Interviewer: What surface does this nanobody cover on its target, an Actinomadura metalloprotease?

Designer: A patch of strands, loops and one helix, mixing hydrophobic and charged side chains. All structures and binding outcomes here are computed, not measured.

Interviewer: The target sequence is: MRRTGRRTSRGRRTAWGGDGAVKVTVVRSGGFAGIRRRGEADSATDPMLARLAGRVDLSSVPPPGRIPDQFVYEIDIDGRHATVGEAQLSGPLRELVHHVLATGQPGG

The starting nanobody is: EVQLVESGGGLVQAGGSLRLSCAASGSIVSKDNMGWYRQAPGKQRVVVASIDTLGFPDYSNSVKGRFTISRDNAKNTVYLQMNSLKPEDTAVYYCWLLDKGGVLYWGQGTQVTVSS

The two are predicted to dock like this:
């Protein structure tokens, strides 16, 4: 069910684009082997993406710790960016990252 | 405190298959990054495959489509299924594990020899 908050065009929007239209990019970098992995997903072709992204608050993500060779995940949700270390990847954020890397396009 | 025990190497003809195993033991409390490097005679160790804490595999270009890395979390074991083997795959294969504290562990290596 779509909902509008108080403005709006066809739906309502928060600062992070909360009407179900969303684009997410995840880049995993670092790691001992040095192999980057990238996923890119768009709610226009990914029916679960808006729900998964809506459960994530990037402003509450702690910065990565100083762990040598740990994977680091760079996450972009509609232009909002966060970086999280592998040790802090949990909860709704882990679920989103896993989904985008598993089902998203590798992109560029 | 972590020990890695590799097995499954040997001699195989070109086009054949081998499955390597790497069993991790010790104080491992979570899924860790694991993978395989190989070292051909006179060469440096190079990446073969890795599997991250989310379970995503990654491969070097030279083995994509022929090798498959997988993990059995109940046994703390990672596998490397090697199909369509070529003489260029001849090397000592090393398992590695990177724990959440950033400490890297290596196995002792297992020889793979692919004859033409």
């Amino acid at each position: 069910m779509r909902r509008t908050g108080r403005r709006t065009s066809r739906g309502r929007r928060t600062a992070w684009g909360g009407d179900g239209a969303v684009k997410v990019t995840v880049v995993r970098s670092g790691g001992f082997a040095g192999i980057r992995r990238r996923g890119e997903a768009d709610s226009a072709t990914d029916p679960m993406l808006a729900r998964l992204a809506g459960r994530v608050d990037l402003s509450s993500v702690p910065p990565p710790g100083r762990i040598p060779d740990q994977f680091v995940y760079e996450i972009d949700i509609d232009g909002r960016h966060a970086t999280v270390g592998e040790a802090q990847l949990s909860g709704p954020l882990r679920e989103l990252v896993h989904h985008v890397l598993a089902t998203g396009q590798p992109g560029g | 405190e972590v020990q890695l025990v590799e097995s499954g190497g040997g001699l195989v003809q070109a086009g054949g298959s081998l499955r390597l195993s790497c069993a991790a033991s010790g104080s491992i409390v979570s899924k860790d990054n694991m993978g395989w490097y190989r070292q051909a005679p006179g060469k440096q160790r190079v990446v073969v495959a890795s599997i991250d804490t989310l379970g995503f595999p990654d491969y070097s270009n030279s083995v994509k489509g022929r090798f498959t890395i997988s993990r059995d979390n109940a046994k703390n074991t990672v596998y490397l299924q090697m199909n369509s083997l070529k003489p260029e795959d001849t090397a000592v294969y090393y398992c590695w594990l990177l724990d959440k504290g950033g400490v890297l562990y290596w196995g002792q290596g297992t020889q793979v020899t692919v004859s033409s």

Designer: Numbering is sequential along each chain. Every round alters the reference, meaning the best binder so far.

Interviewer: First come Leu54Asn, Leu98Arg and Leu104Trp. On the target, Leu54 packs against Tyr73, Leu89, Arg94 and His98, Leu98 against Asp69, and Leu104 against Phe32. How does the variant stack up?

Designer: Behind the reference, as predicted, with no reliable pose. Putting a polar side chain into Leu54's largely hydrophobic pocket may hurt, but no substitution is isolated.

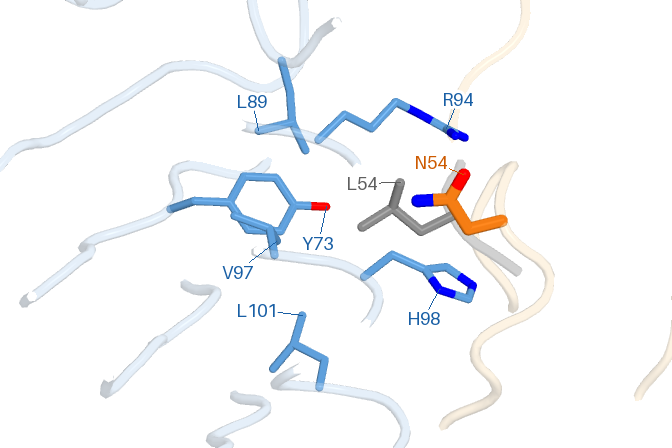
Leu54Asn overlaid on the reference pose near target Tyr73, Leu89 and His98, with the old side chain gray, the new orange and target residues blue. Dashes in these pictures mark polar contacts in a single prediction; a bond that most other predictions lack is treated as absent in the text.

Interviewer: What do Leu54Tyr, Lys100His and Leu104Trp do to binding? Lys100, in CDR3, only grazes target Ile67 and Glu86.

Designer: They weaken predicted binding, and the pose is uncertain. Two leucines become bulkier aromatics, so crowding is plausible.

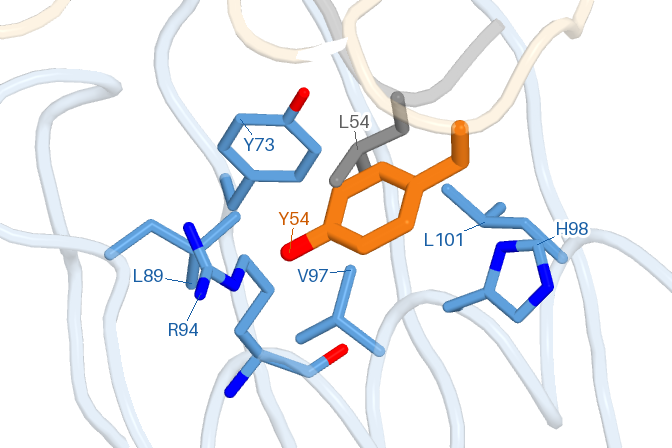
Leu54Tyr beside target Tyr73, Leu89 and His98.

Interviewer: Gly102 in CDR3 brushes target Ile67 and Pro68. I need something at least as good as the reference. Does Gly102Leu clear that bar?

Designer: No, it is predicted to fall short, without a dependable pose. The glycine's sparse contacts don't explain why.

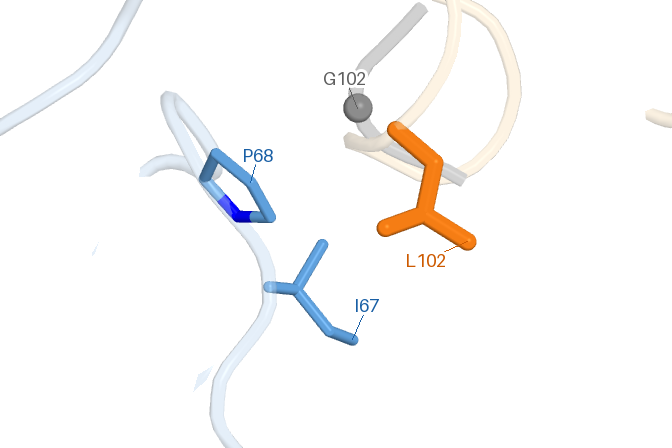
Gly102Leu beside target Ile67 and Pro68.

Interviewer: Do Asn33Phe, Asp52Met and Leu54Trp damage the interface? Asn33 hydrogen-bonds to target Glu86, Asp52 forms a salt bridge with target Arg28, and both rest against target Phe71.

Designer: Yes, modelled binding suffers, and no clear pose emerges. Two polar partners disappear while position 54 grows; any of these could be responsible.

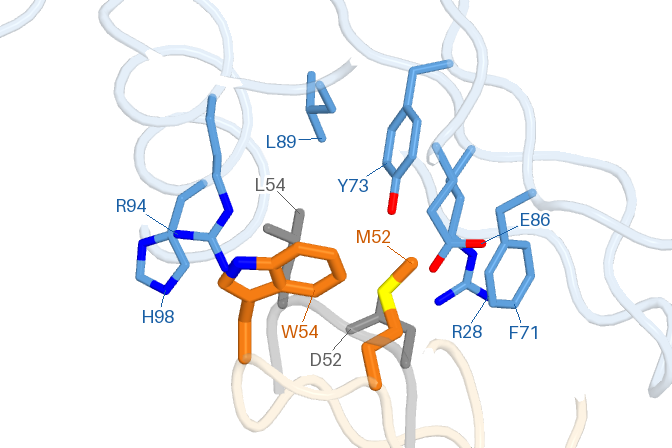
Leu54Trp and Asp52Met overlaid on the reference pose near target Arg28, Phe71 and Tyr73.

Interviewer: Would Lys100Ser alone, at that lightly touching CDR3 position, loosen the hold?

Designer: No, the predicted hold tightens, making this the reference. Ser100 forms a backbone hydrogen bond with target Gln70; perhaps the shorter side chain lets the loop settle.

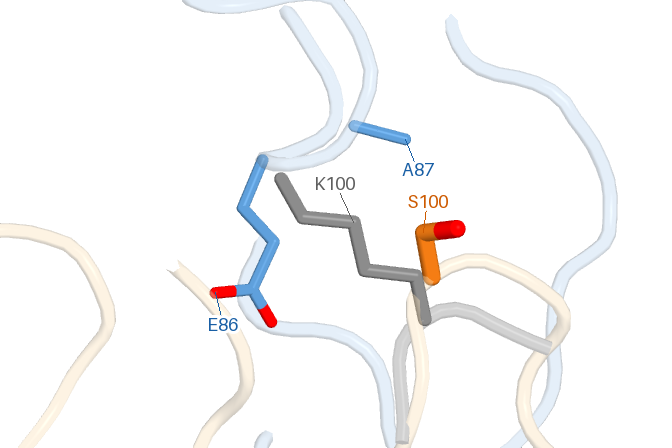
Lys100Ser beside target Glu86 and Ala87.

Interviewer: Next are Phe56Gly, Asp58Phe and Leu98Gly. In CDR2, Phe56 lies against target Arg37, His98, Leu101 and Ala102, while Asp58 pairs with target Arg28 and Arg37 and touches Ile35. How does this compare?

Designer: Far behind in the prediction, with no trustworthy pose. Removing two packing side chains and two salt bridges together probably strips away too much.

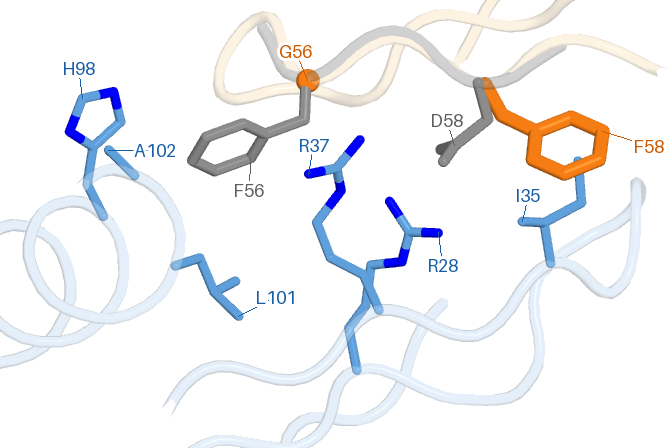
Asp58Phe and Phe56Gly overlaid on the reference pose near target Arg28, Arg37 and Leu101.

Interviewer: Ser50 in CDR2 hardly reaches target Ala33 and Ile35. What does Ser50Val do?

Designer: It greatly strengthens predicted binding and is carried forward. Val50 packs against target Ala33 and Phe71, and binder Val47 and Trp96 also gain contact with Ala33. Valine seems to complete a hydrophobic cluster that serine leaves underfilled.

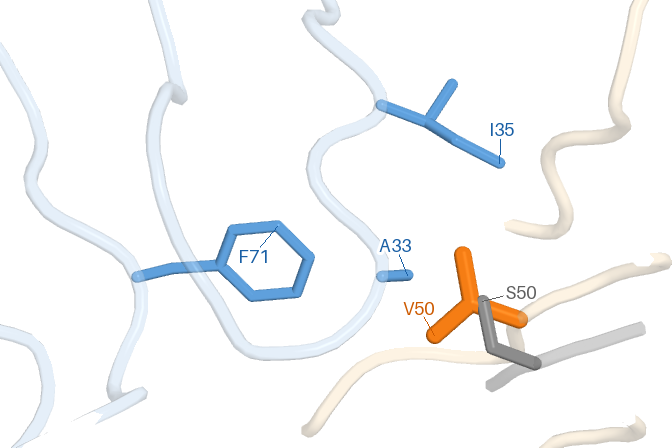
Ser50Val beside target Ala33, Ile35 and Phe71.

Interviewer: Pro57's backbone hydrogen-bonds to target Arg37. Does Pro57Ile at least match the reference?

Designer: No, it is computed to fall short. The hydrogen bond survives and binder Val47 reaches target Ile35, but Val50 loses target Phe71, suggesting a shift in packing.

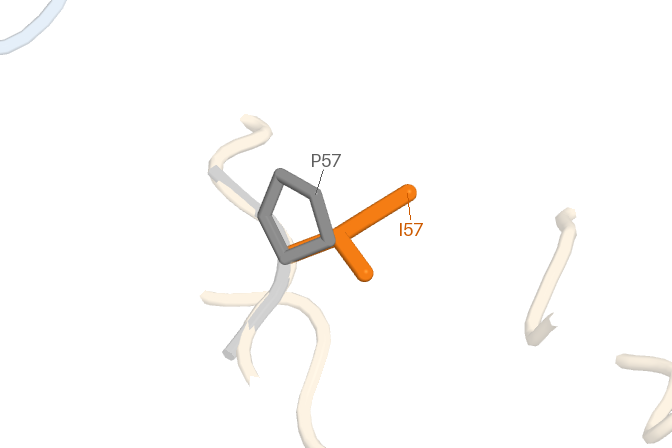
Pro57Ile, with no target residue close enough to draw.

Interviewer: Now Pro57Ile comes with Ile28Asp and Gly102Arg. Ile28, in CDR1, has no steady target contact, and Gly102 has little. Is the interface damaged?

Designer: No, modelled binding benefits, and all three enter the reference. Asp28 makes no steady contact, Ile57 only skims target Arg37, and Arg102 skims target Ile67. Binder Arg45 and Val47 gain packing on target Phe32, and Asn33 on target Glu86, while binder Tyr37 and Thr53 lose hydrogen bonds to those two, respectively. The interface appears to resettle, with no single substitution earning the credit.

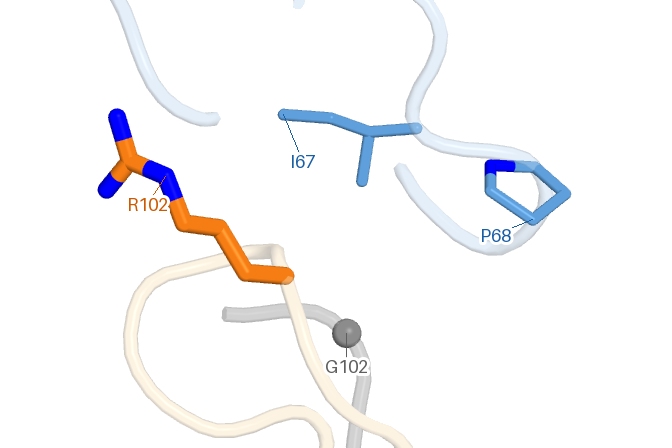
Gly102Arg beside target Ile67 and Pro68.

Interviewer: Would Asp58Ala, at the partner of target Arg28 and Arg37, loosen the hold?

Designer: Yes, sharply in the prediction, leaving no reliable pose. Alanine cannot form salt bridges, so the negative charge between those arginines looks important.

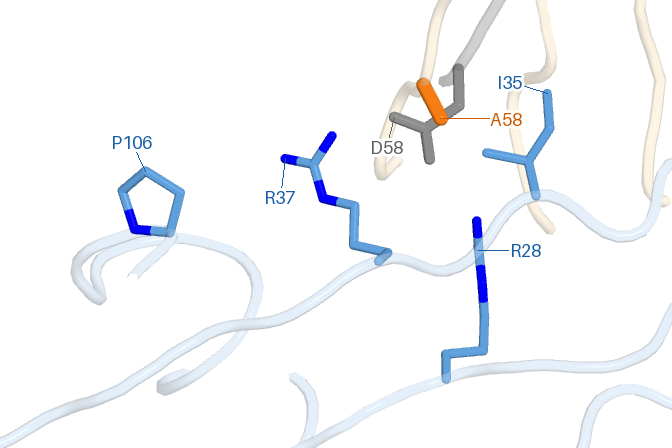
Asp58Ala beside target Arg28, Ile35 and Arg37.

Interviewer: How does Leu54Val compare, in the pocket by target Tyr73 and Leu89?

Designer: It is predicted to trail far behind, its pose unresolved. Valine is hydrophobic but shorter and branches nearer the backbone, so the pocket apparently selects for shape too.

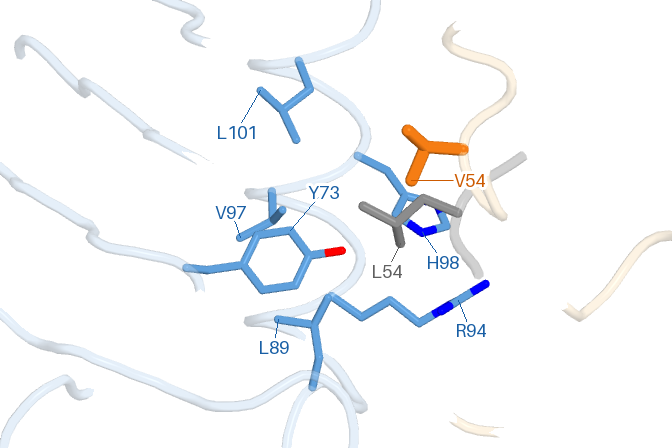
Leu54Val beside target Tyr73, Leu89 and His98.

Interviewer: Gly101 in CDR3 lightly touches target Ile67, Gln70, Glu86 and Ala87. What does Gly101Trp do?

Designer: It weakens computed binding greatly. Trp101 finds no lasting contact. Binder Thr53 regains its hydrogen bond to target Glu86, but binder Asn33, Leu98 and Leu104 each lose packing. The loop may need glycine's flexibility or small size.

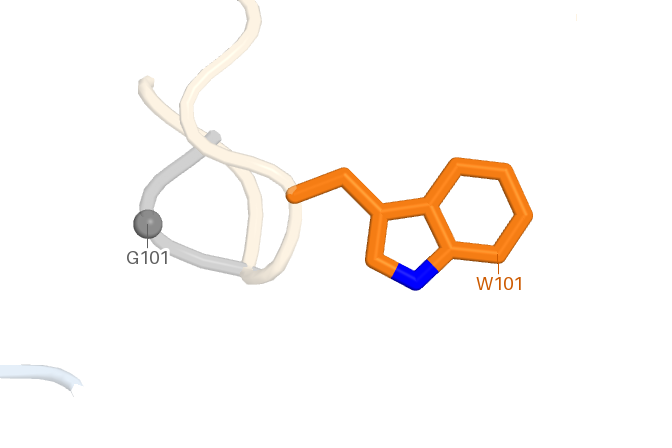
Gly101Trp, with the old binder overlaid on the new pose.

Interviewer: Phe56 sits against target Arg37 and the helix. Does Phe56Ile meet the bar?

Designer: Yes, it roughly matches in the prediction, though the reference stays. Ile56 keeps the same four partners, with small contact changes elsewhere, so an aromatic ring seems unnecessary.

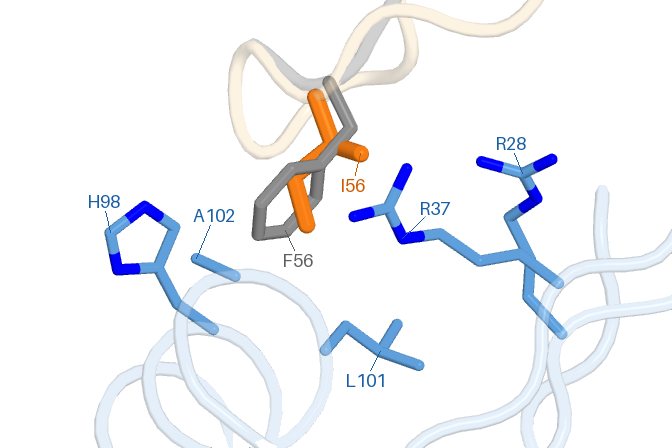
Phe56Ile beside target Arg37, His98, Leu101 and Ala102.

Interviewer: Val50 packs against target Ala33 and Phe71. Does Val50Ile harm the interface?

Designer: Yes, predicted binding suffers heavily. Ile50 keeps both partners, but binder Asn33, Leu98 and Leu104 lose packing on target Glu86, Gln70 and Asp69, respectively. One extra carbon may wedge the surfaces apart.

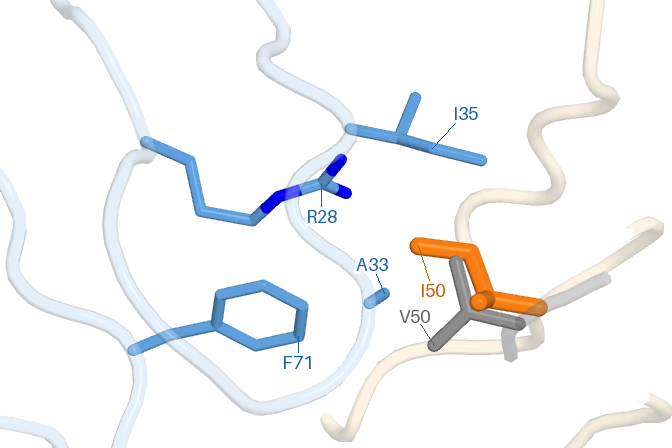
Val50Ile beside target Ala33, Ile35 and Phe71.

Interviewer: Leu104 in CDR3 touches target Phe32 and Asp69. Would Leu104Asp loosen the hold?

Designer: Yes, the modelled hold loosens greatly. Asp104 lies near Asp69, where like charges probably repel. Binder Asn33, Arg45 and Val50 also lose packing, though Val47 gains some.

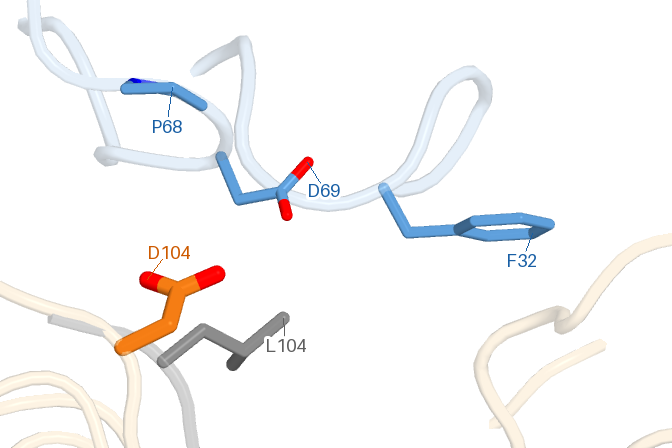
Leu104Asp beside target Phe32, Pro68 and Asp69.

Interviewer: Asp52 pairs with target Arg28 and rests on Phe71. Where does Asp52Val stand?

Designer: Far behind, by prediction, without a credible pose. Losing the salt bridge is the likely cause.

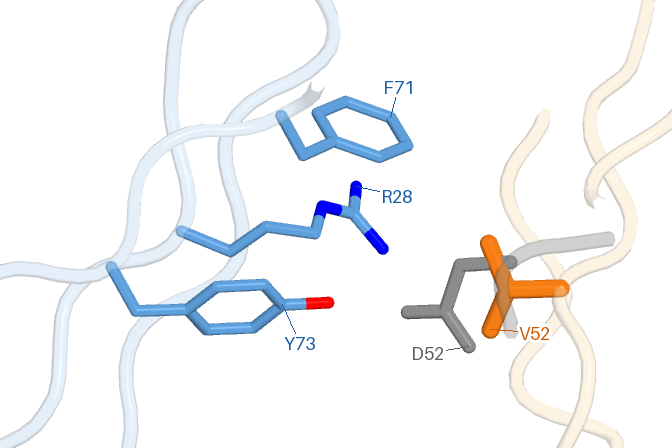
Asp52Val overlaid on the reference pose near target Arg28, Phe71 and Tyr73.

Interviewer: What about Thr53Asn, Leu98Tyr and Arg102Tyr? Thr53's backbone hydrogen-bonds to target Arg94, Leu98 packs against target Asp69 and Gln70, and Arg102 grazes target Ile67.

Designer: They greatly weaken predicted binding and leave the pose uncertain. Tyrosines might crowd CDR3, but the three effects can't be separated.

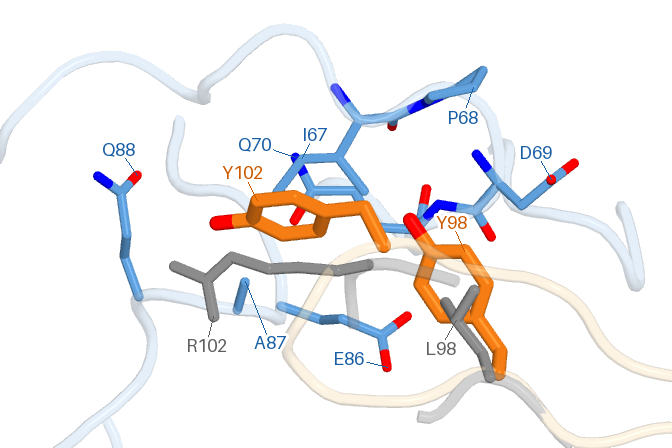
Leu98Tyr and Arg102Tyr overlaid on the reference pose near target Ile67, Asp69 and Gln70.

Interviewer: Does Gly101Asn, at the glycine near target Gln70 and Glu86, clear the bar?

Designer: No, it is predicted to fall far short. Asn101 has no stable contact, and binder Asn33, Arg45 and Leu98 lose packing. Since tryptophan also fares badly, glycine itself probably matters.

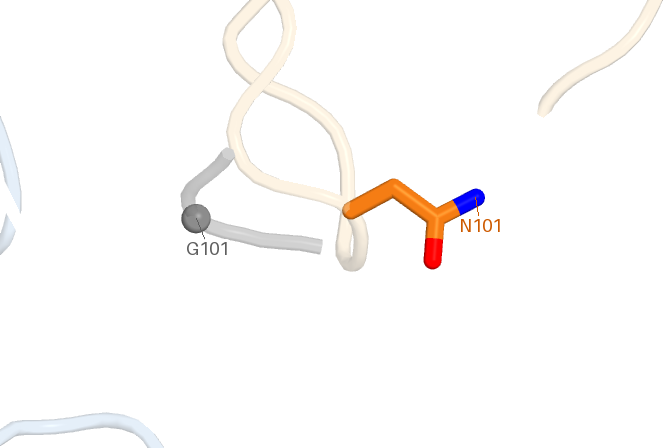
Gly101Asn, with the old binder overlaid on the new pose.

Interviewer: Which design is best overall?

Designer: The one carrying Ile28Asp, Ser50Val, Pro57Ile, Lys100Ser and Gly102Arg. It is predicted to bind far better than the start, with a confidently modelled interface.

Its sequence is: EVQLVESGGGLVQAGGSLRLSCAASGSDVSKDNMGWYRQAPGKQRVVVAVIDTLGFIDYSNSVKGRFTISRDNAKNTVYLQMNSLKPEDTAVYYCWLLDSGRVLYWGQGTQVTVSS

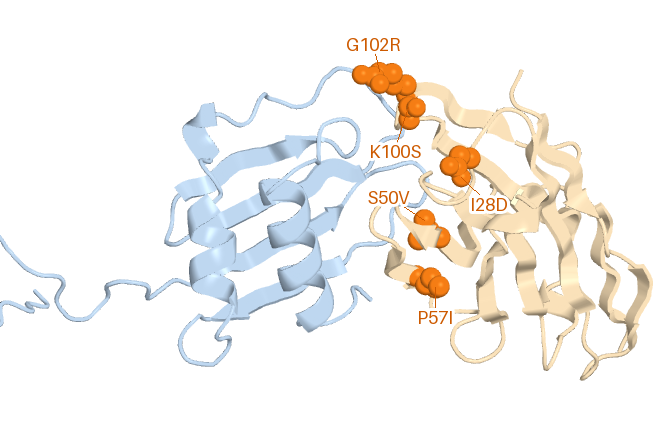
The final complex, with the target pale blue, the binder pale orange and side chains differing from the start as orange spheres.

Interviewer: So what does this target want from a binder?

Designer: The predictions favor a CDR2 with aspartates at 52 and 58 facing the target's arginines, leucine at 54 in the pocket, and phenylalanine or isoleucine at 56 against the helix. At 50 they favor valine, with serine seemingly too small or polar and isoleucine too large.

Binder Tyr37, Arg45, Val47, Trp96 and Leu104 surround target Phe32, and binder Asn33 hydrogen-bonds to target Glu86. In CDR3, serine at 100 and glycine at 101 are favored. The predictions argue against neutralizing either aspartate, shortening Leu54, adding a side chain at 101, or placing negative charge beside target Asp69.